# Side-chain preferences of a minibinder against a bacterial ABM domain

## The target and its binding site

The target was a bacterial ABM domain-containing protein. Its site combined a helical surface with an adjoining strand and nearby loop residues, and the starting design against it was a 72-residue minibinder.

Target sequence: MNTQPIHVFAKWQVKPAHLETVLGLLPEVVHQSTSEKGNLFYQIHQDNADPNVLILFEGYTDETALQDHRDSHYFQNIVIAQIVPLLEKRELNLTTPMSL

Starting binder sequence: LKEIFKKLFKLLLKLSPKEFLEFFDKFSRAFVDYVDNVEDYDSEDFKELNEFFKKLFKAKEYYKKLEKNEND

Here is the predicted structure of the unmutated complex.
């Protein structure tokens, strides 16, 4: 049914006063995400021009795996409850990799 | 919205642990979707709803412990 992998591109613009706090929370998020059965990868990149901009590239085996991530304790407790209020902006693109 | 959330939280705490957990599953999915579409994280509406979510999340953790103990 949902046999195609889902790749997520996220852009987090962190409030400058809170960058160190957000960076401190990320190791647990990465550890927990990459421990999920349906996670393919979870990569966080800092923008070269603006250190307060983080670019996330995530992979999930299917839509169910993505929903499991969104339902998870660590995602809701850390990302939603603690990180998001410290952002100026959050953009998400859910994508399917193309075979070219 | 703060006073409405206070009253609602009190009513939700009167639910059985199973009823609360079923409510929380649906609410948390809706809240995560809402957060995906929020444009202003500094708005009072977002701040109050986020604080309400944090309280519900904490209560959900407590009720999960009670549910496990009932099954022991």
């Amino acid at each position: 049914m949902n046999t195609q992998p889902i790749h997520v591109f996220a852009k987090w613009q962190v409030k400058p006063a809170h960058l160190e706090t957000v960076l401190g929370l990320l190791p647990e998020v990465v550890h927990q995400s990459t421990s999920e059965k349906g996670n393919l990868f979870y990569q966080i990149h800092q923008d070269n021009a603006d250190p307060n901009v983080l670019i996330l590239f995530e992979g999930y085996t299917d839509e169910t795996a993505l929903q499991d991530h969104r339902d998870s304790h660590y995602f809701q407790n850390i990302v939603i409850a603690q990180i998001v209020p410290l952002l100026e902006k959050r953009e998400l693109n859910l994508t399917t990799p193309m075979s070219l | 919205l703060k006073e409405i959330f206070k009253k609602l939280f009190k009513l939700l705490l009167k639910l059985s642990p199973k009823e609360f957990l079923e409510f929380f599953d649906k609410f948390s999915r809706a809240f995560v979707d809402y957060v995906d579409n929020v444009e202003d994280y500094d708005s009072e509406d977002f701040k109050e709803l986020n604080e309400f979510f944090k309280k519900l999340f904490k209560a959900k953790e407590y009720y999960k412990k009670l549910e496990k103990n009932e099954n022991d």

In the starting model, Phe31, Val32 and Val35 of binder helix 2 covered a nonpolar patch formed by target Phe75, Ile80 and Val84. Beside them, binder Arg29, Asp33 and Asp36 formed salt bridges with the target's Asp71, Arg70 and Arg90. The following loop laid Tyr41 against the target's strand, while binder helix 3 ran along the target from Pro85 to His73.

All structures and binding outcomes described here came from computation, and none was measured. A script chose the binder mutations, and each mutant was compared with the baseline, meaning the best design up to that point.

## Binder helix 3 and the polar rim

The first mutant, combining D42E, F53Y and F57Y, ranked far worse than the starting design. In the binder loop, Asp42 had paired with target Lys15. On helix 3, Phe53 had rested against target Gln76, and Phe57 against target His73, Gln76 and Asn77. The mutations added only a methylene and two hydroxyls, yet the mutant could not be placed reliably, so its contacts offered no explanation.

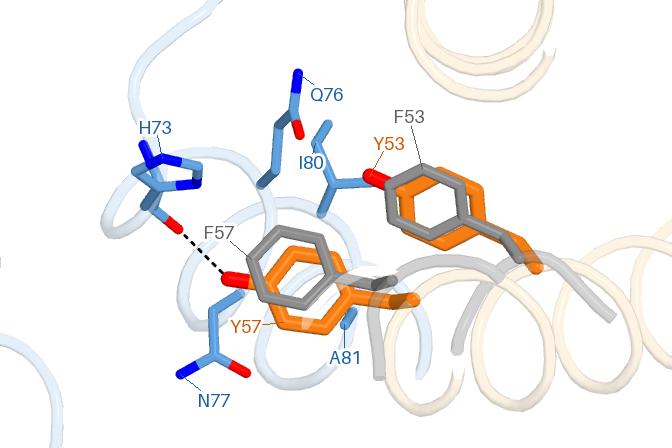
Binder F57Y and F53Y near target His73, Gln76 and Asn77, with old side chains in gray, new ones in orange and target residues in blue. Throughout, dashed lines are the polar contacts of just the one model drawn; a bond that most other predictions lack is treated as absent in the text.

Together, D36E, K54Q and F57H were predicted to be harmful. On helix 3, Gln54 gained a hydrogen bond to the backbone of target Ala81, and His57 bonded to target His73 and Gln76. On helix 2, however, Glu36 kept the salt bridge to target Arg70 but lost the one to Arg90, and binder Val32 shifted from target Ile80 to Gln76. The new hydrogen bonds may have been too little compensation.

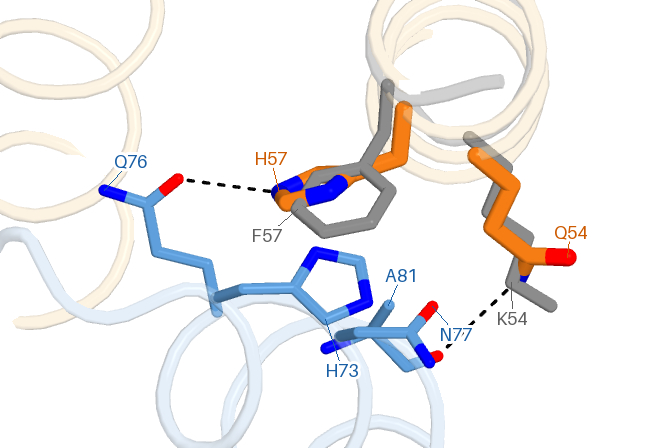
Binder F57H and K54Q beside target His73, Gln76, Asn77 and Ala81.

A large predicted loss followed from D33E, Y41W and F57N. Binder Asp33 had paired with target Arg70, and Tyr41 had lain across target Val84 and the stretch from Leu87 to Arg90. No dependable arrangement emerged for the mutant. Tryptophan may have been too bulky there, although the longer acid or the small polar residue at position 57 could also have been responsible.

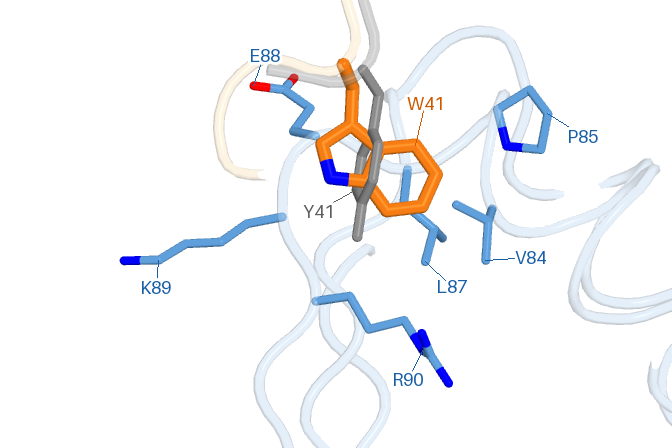
Binder Y41W, overlaid on the baseline pose, with target Val84, Pro85 and Leu87 to Arg90.

## The nonpolar face of binder helix 2

The combination of V32S, D42G and E61D was computed to be strongly unfavorable. Binder Ser32 hydrogen-bonded to target Arg70 but gave up valine's contact with target Phe75 and Ile80. In the loop, Gly42 could not pair with target Lys15, and binder Lys47 now sat near that like charge. On helix 3, Asp61 bonded to target His73. Added hydrogen bonds apparently did not repay the lost nonpolar contact and charge pairing.

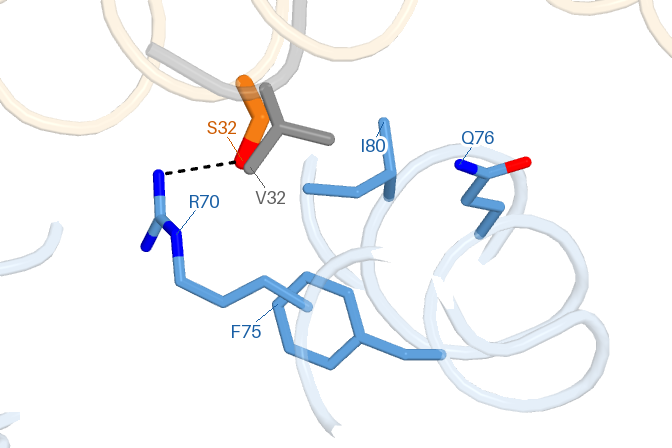
Binder V32S among target Arg70, Phe75, Gln76 and Ile80.

With S28V, V35Y and E61Y, the design ranked far worse, and its position on the target became uncertain. Valine lacked the hydroxyl through which binder Ser28 had bonded to target Gln76. Tyrosine may have crowded the space that binder Val35 had filled against target Ile80 and Val84, but its effect could not be separated from the others.

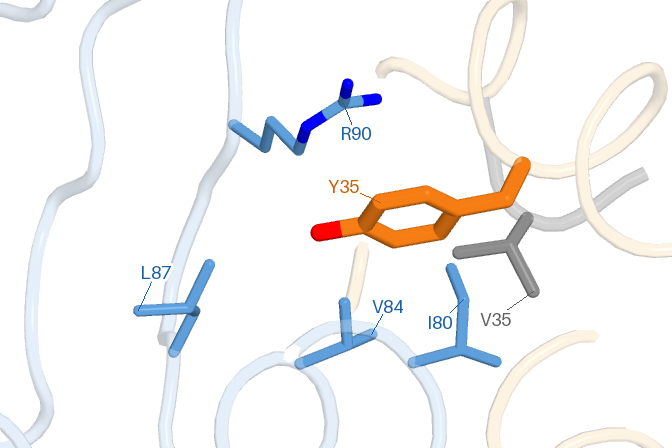
Binder V35Y with target Ile80, Val84, Leu87 and Arg90.

The mutations V32I, Y41M and K54W were predicted to be very harmful. They enlarged a central helix 2 side chain, replaced the loop's ring with a flexible chain, and put a bulky indole where binder Lys54 had met target Ala81. Without a trustworthy model of the complex, the cause stayed open. The starting design remained the baseline.

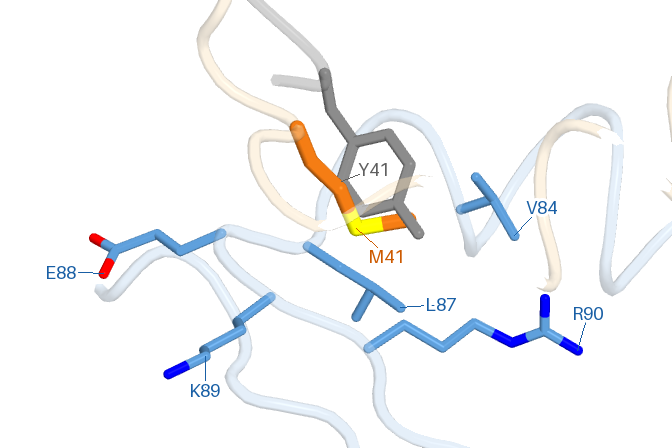
Binder Y41M beside target Val84 and Leu87 to Arg90.

The mutant carrying V32I, Y41F and N50H ranked better and became the baseline. Binder Ile32 kept valine's contacts with target Arg70, Phe75 and Ile80 and also reached Gln76. Binder Phe41 retained tyrosine's partners except target Glu88, suggesting that the hydroxyl was dispensable. On helix 3, where Asn50 had only grazed the surface, His50 hydrogen-bonded to the backbone of target Ile80 and leaned on Ala81 and Pro85. Fuller coverage of this patch plausibly helped, though no single mutation could be credited. The presence of V32I also suggested that the preceding loss had depended on Y41M or K54W.

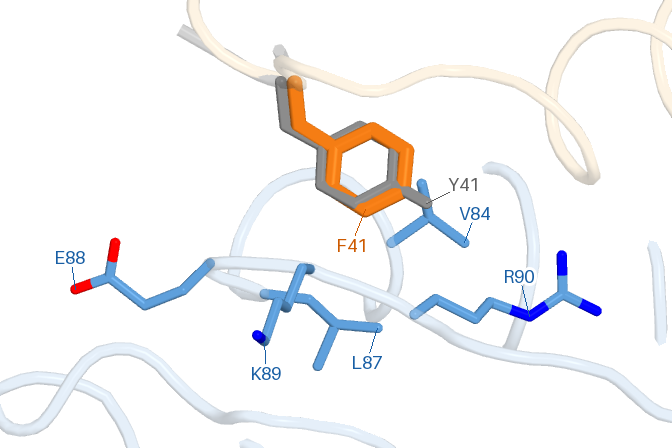
Binder Y41F beside target Val84 and Leu87 to Arg90.

## The binder loop and the adjoining helix 3

Against the new baseline, D36R, F41S and H50F produced a large predicted loss. Binder Asp36 had paired with target Arg70 and Arg90, so arginine there would be expected to repel both. Serine removed the loop's ring, and phenylalanine could not reproduce the hydrogen bond of binder His50. These remained chemical inferences, because the complex was not modelled with confidence.

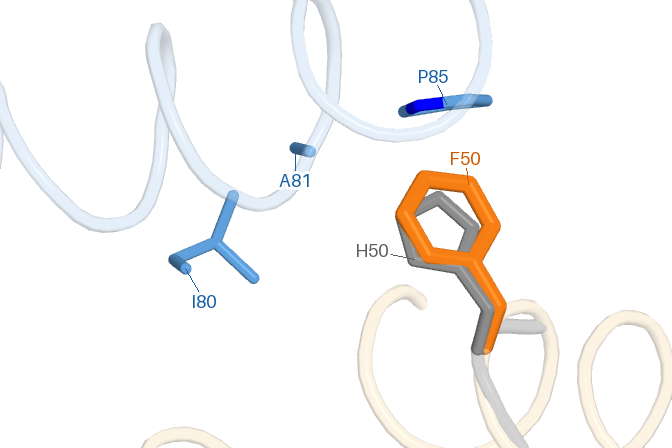
Binder H50F, superimposed on the baseline pose, with target Ile80, Ala81 and Pro85.

Introducing R29N, F41A and F46M was computed to be highly unfavorable, and left no well-defined binding mode. Binder Arg29 had touched target Gln67 and paired with Asp71, a salt bridge that asparagine could not form. Binder Phe41 and Phe46 had both contacted target Val84, so replacing the two rings may have loosened that end of the interface.

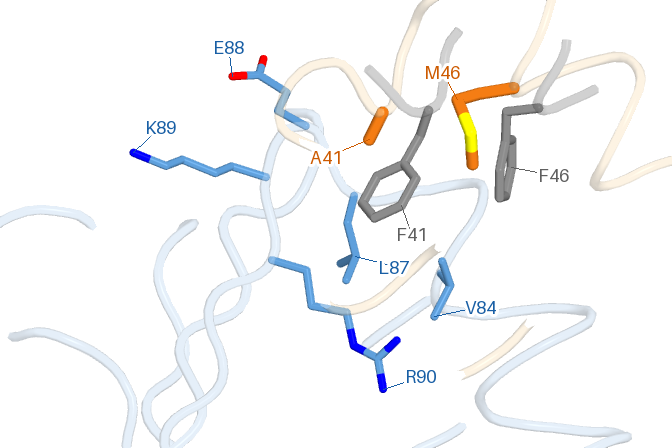
Binder F41A and F46M near target Val84 and Leu87 to Arg90.

The K26V, F52I and F57L mutant ranked far worse. Neither Lys26 on helix 2 nor Phe52 on helix 3 had made lasting contact with the target, whereas binder Phe57 had met target His73, Gln76 and Asn77. The mutant's placement was unreliable, and the contacts did not identify a cause. An effect on the binder's own fold was possible.

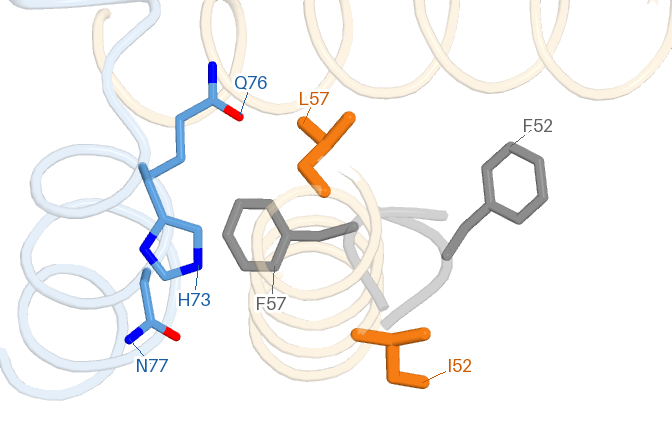
Binder F57L and F52I, overlaid on the baseline pose, with target His73, Gln76 and Asn77.

## Binder helix 2 and the contacts around it

Combining R29N, F53T and E61S was predicted to be severely harmful. Besides removing the charge facing target Asp71, it shortened two helix 3 side chains: Phe53, which had covered target Gln76 and Ile80, and Glu61, which had hydrogen-bonded to target His73. No credible complex resulted, perhaps because the smaller residues could not reach those partners.

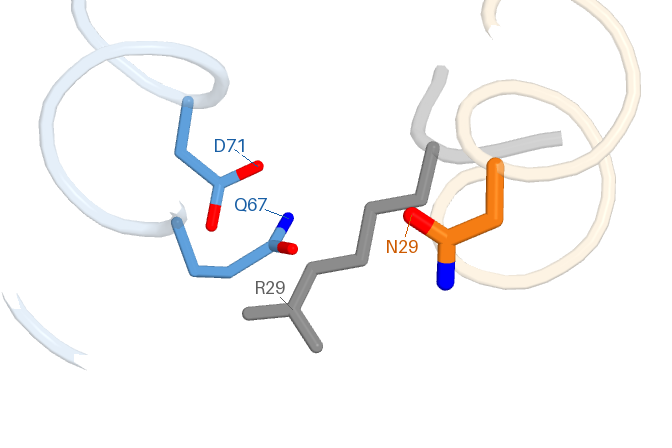
Binder R29N opposite target Gln67 and Asp71.

The design also ranked far worse with I32K, V35N and E61R. Binder Ile32 and Val35 had between them covered target Phe75, Ile80 and Val84, and arginine reversed the charge facing target His73. Burying a lysine or an amide against nonpolar groups is generally costly, which offered a likely explanation, although the mutant's geometry was unresolved.

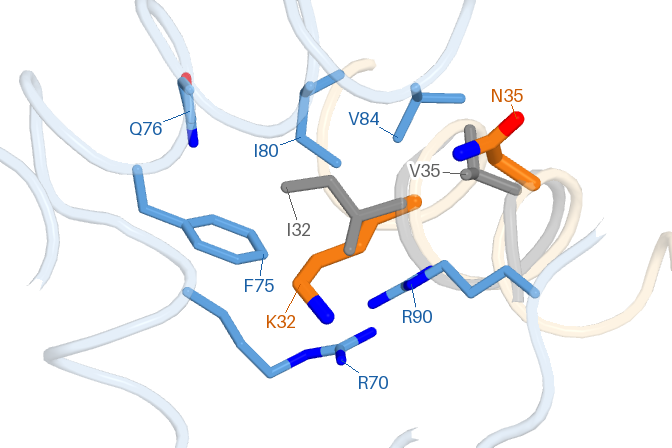
Binder I32K and V35N, placed on the baseline pose, with target Arg70, Phe75, Ile80 and Val84.

For S28T, R29L and E61N, the predicted loss was large. Binder Thr28 made fuller contact with target Gln76 than serine had. However, binder Leu29 lost the salt bridge and merely brushed target Gln67 and Asp71, while binder Asn61 no longer bonded to target His73. The pattern suggested that these polar pairings were worth more than the added packing.

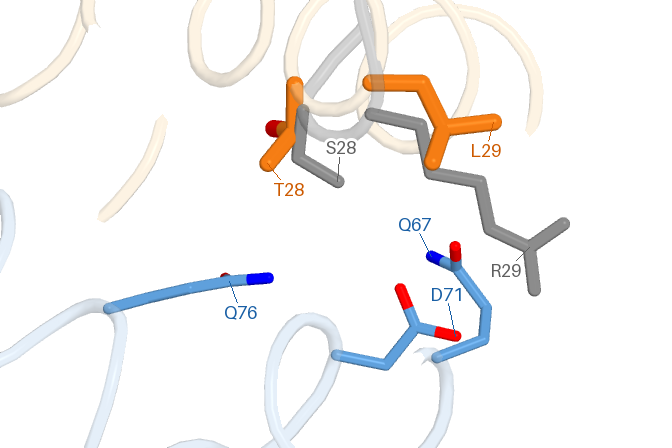
Binder R29L and S28T with target Gln67, Asp71 and Gln76.

The set F24E, D33M and F41S was computed to be very unfavorable. On helix 2, Glu24 stayed at the fringe of target Gln76, and Met33 abandoned the salt bridge to target Arg70. In the loop, Ser41 hydrogen-bonded to target Arg90 and to the backbone of Val84 and Leu87, while binder Asp36 lost its pairing with that arginine. These bonds seemed a poor substitute for the ring and the salt bridges.

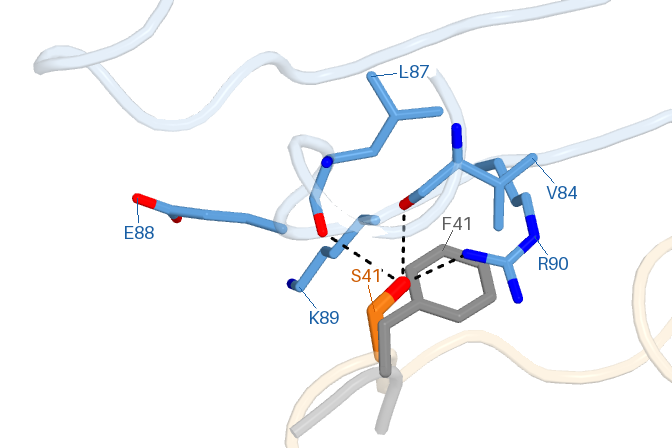
Binder F41S beside target Val84 and Leu87 to Arg90.

Together, F24Y, F31Y and F57L gave a predicted gain and were carried into the baseline. Binder Tyr24 turned a marginal contact with target Gln76 into a hydrogen bond, and Tyr31 stayed against target Ile80. Binder Leu57 kept target Gln76 and Asn77 but released His73. Elsewhere, binder Phe46 reached target Pro85 and binder His50 settled against target Ile80, while binder Phe53 left target Gln76. The new hydrogen bond may have helped, but it was not tested alone. Since leucine was tolerated here, the earlier loss with F57L may have reflected K26V or F52I.

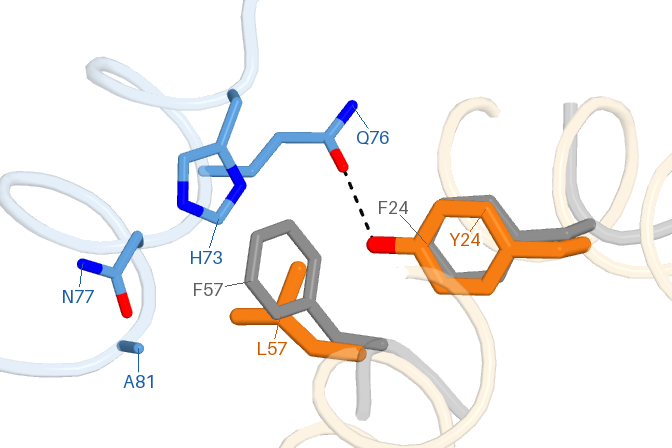
Binder F57L and F24Y near target His73, Gln76, Asn77 and Ala81.

Relative to this baseline, R29A, V35A and E61Y ranked far worse. Binder Ala29 lost target Gln67 and Asp71, and Ala35 no longer covered target Ile80 and Val84, although its backbone bonded to target Arg90. Binder Tyr61 touched target His73 without glutamate's hydrogen bond. The unchanged binder His50 also lost its hold on target Ile80, suggesting that the disturbance spread beyond the mutated positions.

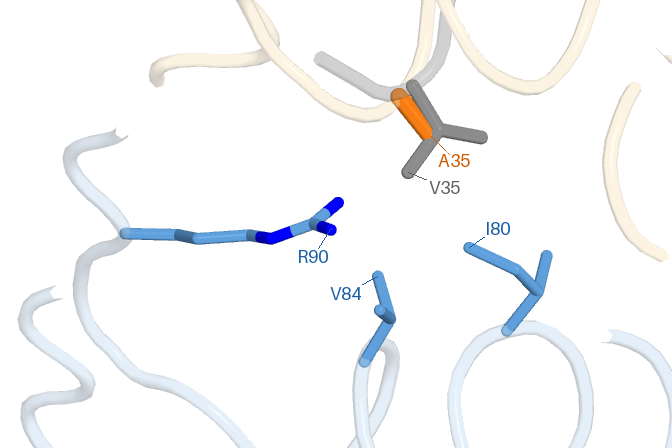
Binder V35A with target Ile80, Val84 and Arg90.

## The interface as a whole

The best design carried F24Y, F31Y, V32I, Y41F, N50H and F57L. It ranked far better than the start, and its interface was predicted with confidence.

Final binder sequence: LKEIFKKLFKLLLKLSPKEFLEFYDKFSRAYIDYVDNVEDFDSEDFKELHEFFKKLLKAKEYYKKLEKNEND

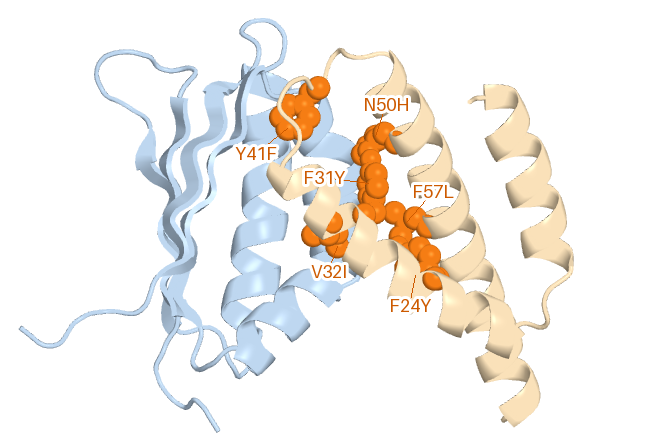
The final complex, with the target in pale blue, the binder in pale orange and side chains that differ from the start as orange spheres.

Because mutations always came in groups, the preferences at single positions remained inferences. At the center, the predictions favored nonpolar coverage of target Phe75, Ile80 and Val84, supplied by aliphatic binder Ile32 and Val35 and by rings at positions 31 and 53. They favored a phenyl-sized ring at binder position 41 against the strand, and His50 where it could both pack and bond to the target's backbone.

Around this center, they favored complementary charges: binder Arg29 for target Asp71, binder Asp33 and Asp36 for the target's Arg70 and Arg90, and binder Asp42 for target Lys15. Binder Tyr24 and Glu61 supplied hydrogen bonds to target Gln76 and His73, respectively, while position 57 accommodated phenylalanine or leucine. The predictions disfavored mutants that removed these charges, made the central residues polar, resized binder Val35 or discarded the loop's ring, even when new hydrogen bonds appeared in exchange.